# Designing a minibinder against Bcl-2-like protein 2

The target was bovine Bcl-2-like protein 2: ATPASAPDTRALVADFVGYKLRQKGYVCGAGPGEGPAADPLHQAMRAAGDEFETRFRRTFSDLAAQLHVTPGSAQQRFTQVSDELFQGGPNWGRLVAFFVFGAALCAESVNKEMEPLVGQVQEWMVAYLETRLADWIHSSGGWAEFTALYGDGALEEARRLREGNWASVRTVLTGAVALGALVTVGAFFASK

The starting minibinder: MEELKKEIKELYKKEKEMKKIYEEKKEKGGDTLAAKGRYKNVMHMLVETLLRFIIEKLKEENNQ

Computed backbone of the complex, before any changes:
């Protein structure tokens, strides 16, 4: 059973994977990921994952192309990528990438008619979170801190607009987007 | 590639810096929106660079 006072890791994983598989058209009907997320944590992860896929689409596509997933290799590939992703220490962005990667592996499994891997990947994700990442998550403020960082989309924007600092919010959002684009362009051109 | 390793190290340092600034503003009760945005942006750049590094390692394993 999940801890009563902590978020249900299994439910979070199921919601995110279900959401992504539905988004890609691999799942329909009632089930995990259907409809609006009732849990703010689930919504925050969905939003972060969507942002990551939009911003880093080519990178995730290239990753999937190199995995060469088979039923015999899937767990090794999952563990290999996950270990590399967290080398040098976790952070919340790496955790989002972990969820996006796990969901992508599930989608690839369905695409290759290896649907039983979907449940297995989800169990591997839960185990990884609860063993390798649990201490870091706890010491970093828990999933509440993740939700504070990634859960402030439309609701936080609407709150700040109602409470009056619209010019500051616009300036920050414009600057953050411009800074991100500028750094990306700079890295591209720096490769000469 | 060693160049990607160098970039990862620099981005990790920057992520720690942006995290510290965000945490300080949050503790003081100030407007955290800009600091949060910068912190999230560095985290996302670090993630992309890590993914590129992982792709290169997989390519080497696949002899591609």
């Amino acid at each position: 059973a999940t801890p009563a006072s902590a978020p249900d890791t299994r439910a979070l994983v199921a919601d995110f994977v279900g959401y992504k598989l539905r988004q890609k058209g691999y799942v329909c009907g009632a089930g995990p990921g259907e409809g609006p997320a009732a849990d703010p944590l689930h919504q925050a992860m969905r939003a972060a994952g969507d942002e990551f896929e939009t911003r880093f689409r080519r990178t995730f596509s290239d990753l999937a192309a190199q995995l060469h997933v088979t039923p015999g290799s899937a767990q090794q590939r999952f563990t290999q990528v996950s270990d590399e992703l967290f080398q040098g220490g976790p952070n919340w962005g790496r955790l989002v990438a972990f969820f996006v990667f796990g969901a992508a592996l599930c989608a690839e499994s369905v695409n290759k008619e290896m649907e039983p891997l979907v449940g297995q990947v989800q169990e591997w994700m839960v185990a990884y979170l609860e063993t390798r990442l649990a201490d870091w998550i706890h010491s970093s403020g828990g999933w509440a801190e993740f939700t504070a960082l990634y859960g402030d989309g439309a609701l936080e924007e609407a709150r700040r607009l109602r409470e009056g600092n619209w010019a500051s919010v616009r300036t920050v959002l414009t600057g953050a987007v411009a800074l991100g684009a500028l750094v990306t362009v700079g890295a591209f051109f720096a490769s000469k | 590639m060693e160049e990607l390793k160098k970039e990862i190290k620099e981005l990790y340092k920057k992520e720690k810096e942006m995290k510290k600034i965000y945490e300080e503003k949050k503790e003081k009760g100030g407007d955290t929106l800009a600091a949060k945005g910068r912190y999230k942006n560095v985290m996302h750049m670090l993630v992309e660079t890590l993914l590129r590094f992982i792709i290169e390692k997989l390519k080497e394993e696949n002899n591609q």

All structures and outcomes described here were computed, and none was measured.

## Helix 2 and its flanking contacts

Round 1 made the binder edits K36I/F53K. K36 had hydrogen-bonded to the backbone of target A148 and leaned on target L149, while F53 grazed target E84. Predicted binding was essentially unchanged, so the start remained the current lead. I36 kept only the packing and K53 formed a salt bridge with target E84, so loss and gain may have cancelled.

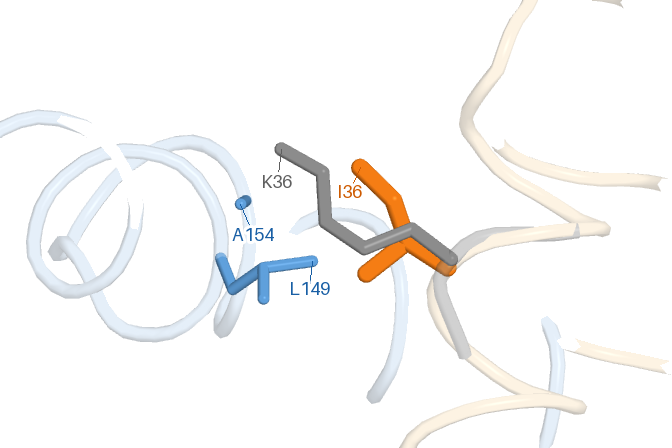
K36I near target L149 and A154, with the old side chain (gray) overlaid on the new pose, the new one orange and target residues blue. The close-ups each come from a single predicted structure, whose polar contacts are dashed; some don't hold up in repeat predictions, and the text doesn't count them.

Round 2 tried I55A/N62Q. I55 had rested against target T59, D62 and L63, and N62 had hydrogen-bonded to target Q66, H68 and R77. The variant was a poorer predicted binder. A55 reached only target D62, and Q62 lost the bonds to the target's Q66 and R77 side chains. Either loss could have been responsible.

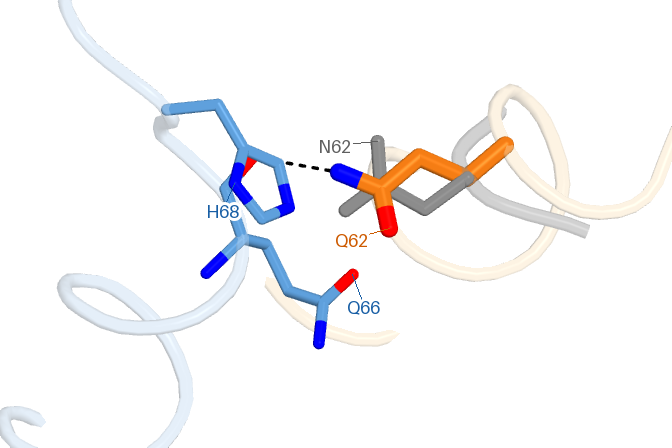
N62Q beside target Q66 and H68, with the old binder overlaid on the new pose.

Round 3, K26N/N62G, changed the same hydrogen-bonding asparagine along with K26, a salt-bridge partner of target E145. This was predicted to impair binding. Neither replacement held a steady target contact, and glycine may also have loosened the helix end.

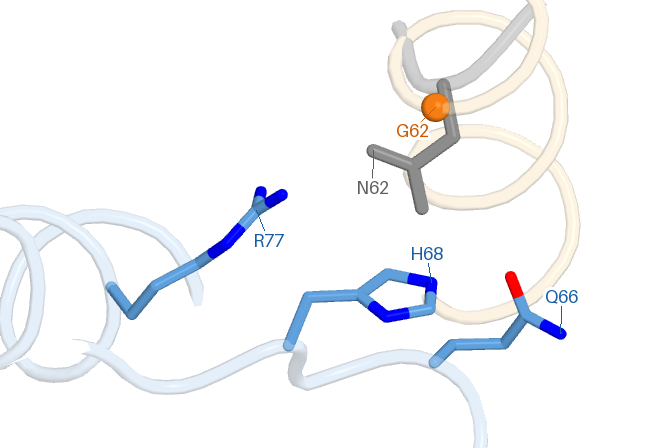
N62G with target Q66, H68 and R77.

## The central groove and its charged rims

In round 4, L46N/L51M replaced L46, which brushed target N91 and R94, and L51, which sat against target T59 and F60. The result was slightly inferior by the score. N46 hydrogen-bonded to target R94 and M51 additionally reached target L63, but contacts with target V81 and H68 disappeared, perhaps reflecting a small shift of the helix.

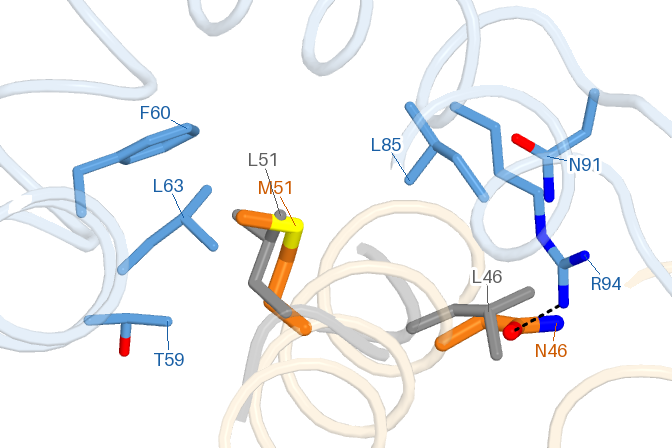
L46N/L51M among target T59, F60, L63, N91 and R94.

Round 5 introduced Y12E/M45D. Y12 had hydrogen-bonded to the backbone of target G88, and M45 had no stable partner. The pair was predicted to improve binding and became the current lead. E12 formed a salt bridge with target R94, and D45 with target R55. Matching these arginines with acids probably helped, though neither edit was tested alone.

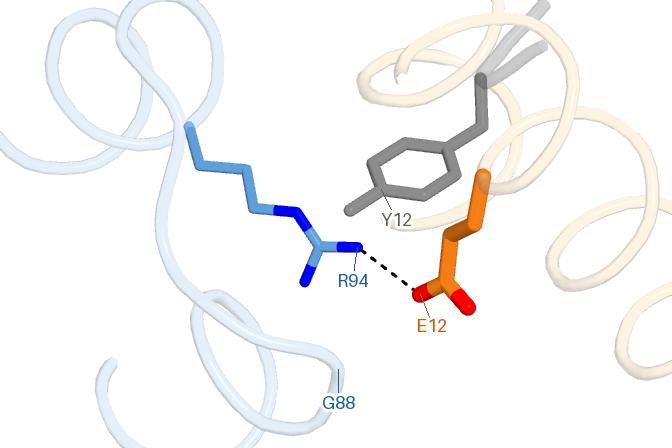
Y12E with target G88 and R94.

Round 6, K26H/K57H, replaced lysines paired with target E145 and E84, respectively. Predicted binding stayed level, and the current lead was kept. H26 lost its contact, while H57 hydrogen-bonded to target E84. The K26 salt bridge thus seemed dispensable, making N62G the likelier cause in round 3.

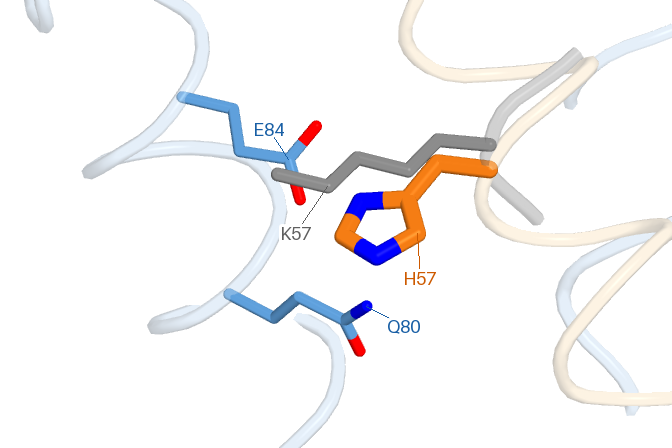
K57H beside target Q80 and E84.

Round 7 tested Y22E/H44I. Y22 had touched target L149, while H44 lay against target F52 and Y150, hydrogen-bonding to the latter. A poorer predicted binder resulted. I44 contacted target F52 and F56 but lost target Y150, and E22 sat near target E145. Charge repulsion, the missing hydrogen bond or both may have mattered.

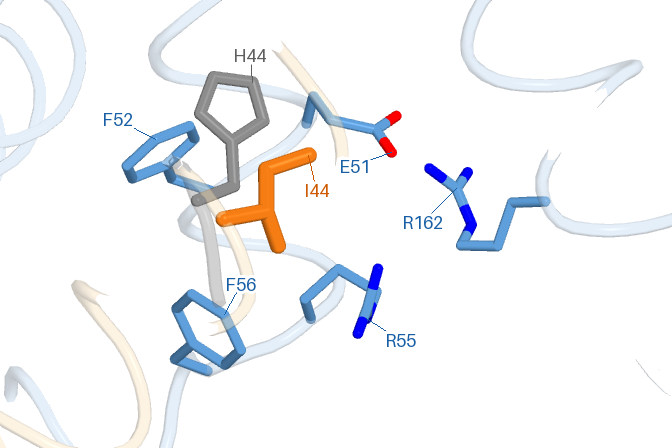
H44I among target E51, F52, R55 and F56, with the old binder overlaid on the new pose.

In round 8, E48L/N62Y altered E48, which lay against target F56, and the asparagine bonded to target Q66 and R77. The variant was inferior by the score. L48 added contact with target T59, but Y62 merely rested on target H68, and binder E61 lost its salt bridge to target R77. Disruption of this polar cluster was again a plausible cause.

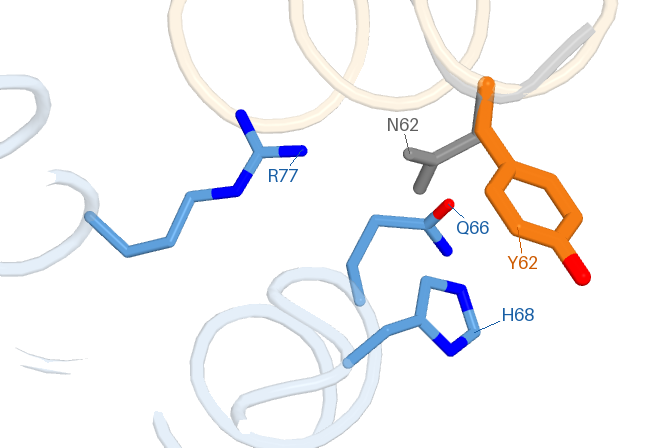
N62Y near target Q66, H68 and R77.

Round 9 combined H44Q/I55T, changing the histidine beside target F52 and Y150 and the isoleucine on target T59, D62 and L63. Predicted binding hardly moved, and neither edit was kept. Q44 found hydrogen bonds to target E51 and R55, which may have compensated for leaving target Y150. T55 still touched target D62 and L63.

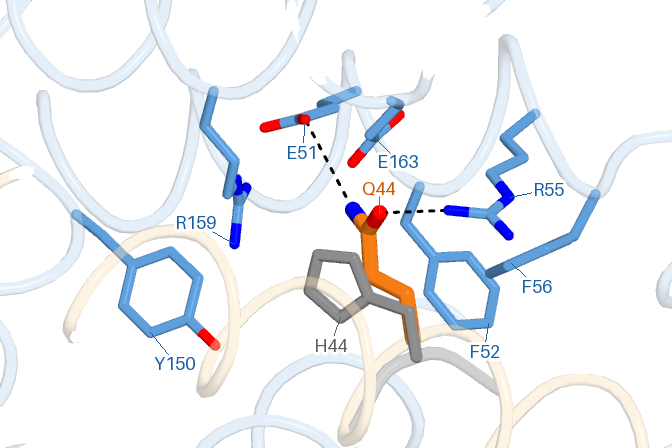
H44Q surrounded by target E51, F52, R55, F56 and Y150.

Round 10, H44L/E48V/K57G, replaced that histidine again, plus the glutamate on target F56 and the lysine paired with target E84. Together they were predicted to impair binding slightly. L44 lay against target F52, R55 and F56, V48 stayed on target F56, and G57 had no lasting contact. The nonpolar packing apparently did not repay the lost polar interactions.

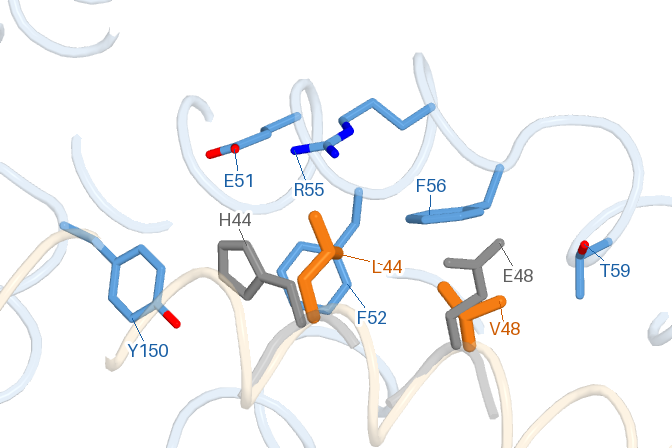
H44L/E48V with target F52, R55, F56, T59 and Y150.

## The groove and the surface around target A154

Round 11 made A34I/K36R/E48N. A34 had lacked a steady partner, K36 had engaged target A148 and L149, and E48 had touched target F56. This slightly better predicted binder became the current lead. I34 reached target L161, R36 added packing against target A154 and a salt bridge to target E157, and N48 hydrogen-bonded to target T59. Any of these could have supplied the gain.

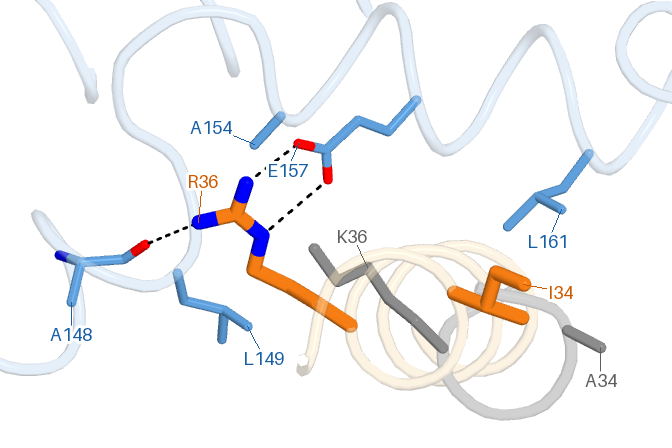
A34I/K36R with target A148, L149, A154, E157 and L161.

Round 12 tried V47A/I55T. V47 had sat against target F52, G93 and R94, and I55 against target T59, D62 and L63. The design was slightly superior by the score and was carried forward. A47 retained only target F52 and T55 lost target T59, but binder L50 and L51 gained contact with target R94 and F52, respectively. A smaller residue at 47 may have let its neighbors settle closer, although that edit was not isolated.

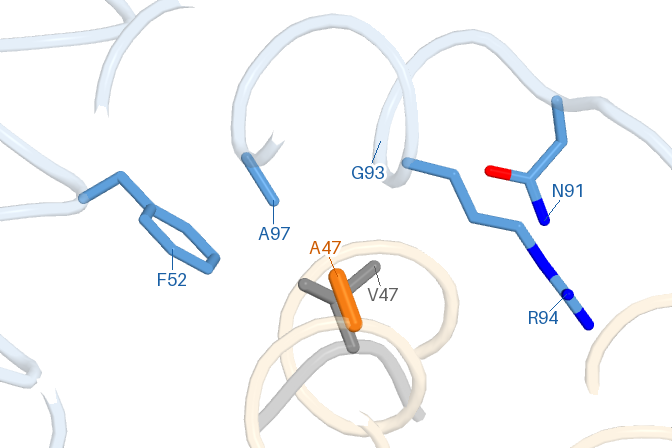
V47A near target F52, G93, R94 and A97.

Round 13 brought K40I/L50I. K40 had hydrogen-bonded to the target backbone at L149 and A154 and touched target Y150, while L50 contacted target L85 and R94. The edits were predicted to improve binding, and both joined the current lead. I40 nestled among target Y150, A154, L155 and A158, whereas I50 kept the same partners. Binder R36 traded its salt bridge for further backbone hydrogen bonds. Nonpolar packing at 40 was a likely, though unproven, explanation.

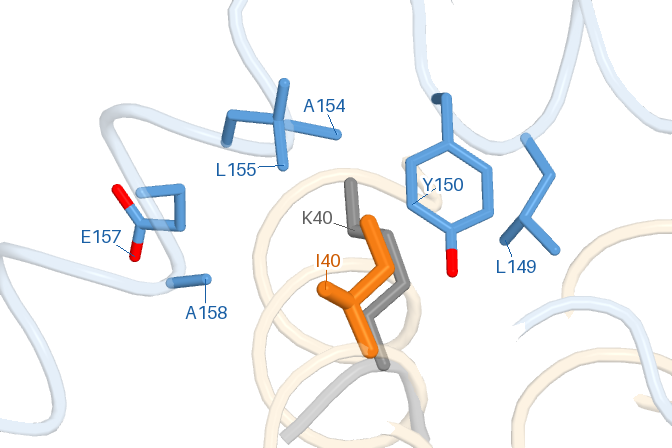
K40I among target Y150, A154, L155 and A158.

In round 14, I50Q/F53S changed the isoleucine against target L85 and R94 and the phenylalanine now resting on target E84. The score showed no real difference, so the current lead stood. S53 lost contact, but Q50 kept target L85 and hydrogen-bonded to the backbone of target E84, suggesting that this edge tolerated polar residues.

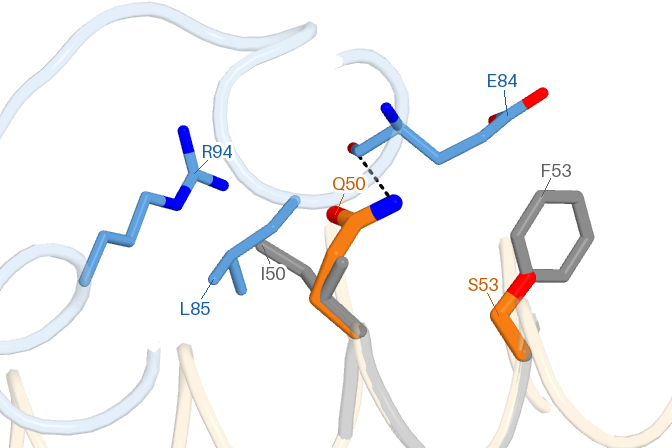
I50Q/F53S beside target E84, L85 and R94.

Round 15 tested G37Y/N41V/M43Y. G37 had skimmed the target surface around A154 and A158, N41 had hydrogen-bonded to target A158 and R162, and M43 had lain against target N91, W92, G93 and Y150. The variant was a far poorer predicted binder. Y37 contacted target E51, L155, A158 and R162, V41 lost the hydrogen bonds, and Y43 exchanged target Y150 for L149. Crowding by the aromatic rings may have compounded the lost bonds.

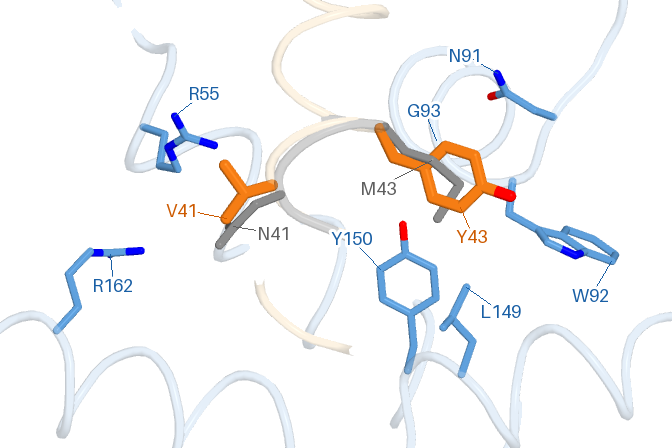
N41V/M43Y with target R55, N91, W92, G93, Y150 and R162.

## The whole interface

The best design came from round 13, carried Y12E/A34I/K36R/K40I/M45D/V47A/E48N/L50I/I55T, and was a far better predicted binder than the start.

Its sequence: MEELKKEIKELEKKEKEMKKIYEEKKEKGGDTLIARGRYINVMHDLANTILRFITEKLKEENNQ

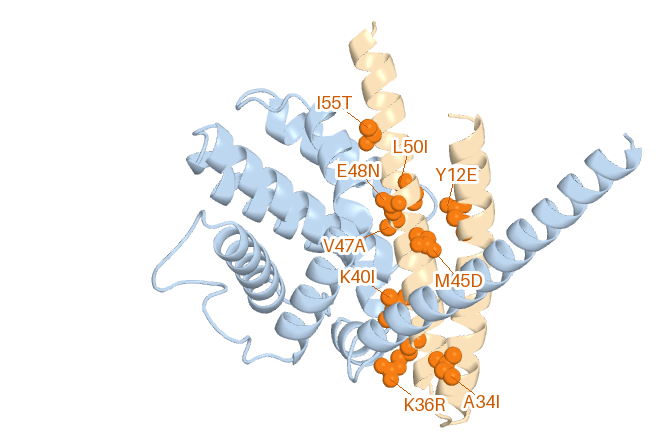
The final complex, with the target pale blue, the binder pale orange and side chains that differ from the start as orange spheres.

The predictions favored a nonpolar face on helix 2: I40 against the target's Y150–A158 patch, M43 beside target W92, a small A47 and L51 at target F52, and I54 on target V81. Around it, they favored acids at binder positions 12 and 45 facing target R94 and R55, and hydrogen-bonding side chains at 36, 41, 44, 48 and 62. Binder positions 26, 50 and 53 appeared more forgiving, and 55 accepted threonine.

Because edits always came in groups, these preferences remained inferences. The predictions argued against replacing N62, making 44 aliphatic, placing an acid near target E145, or combining bulky rings at 37 and 43 with the loss of N41.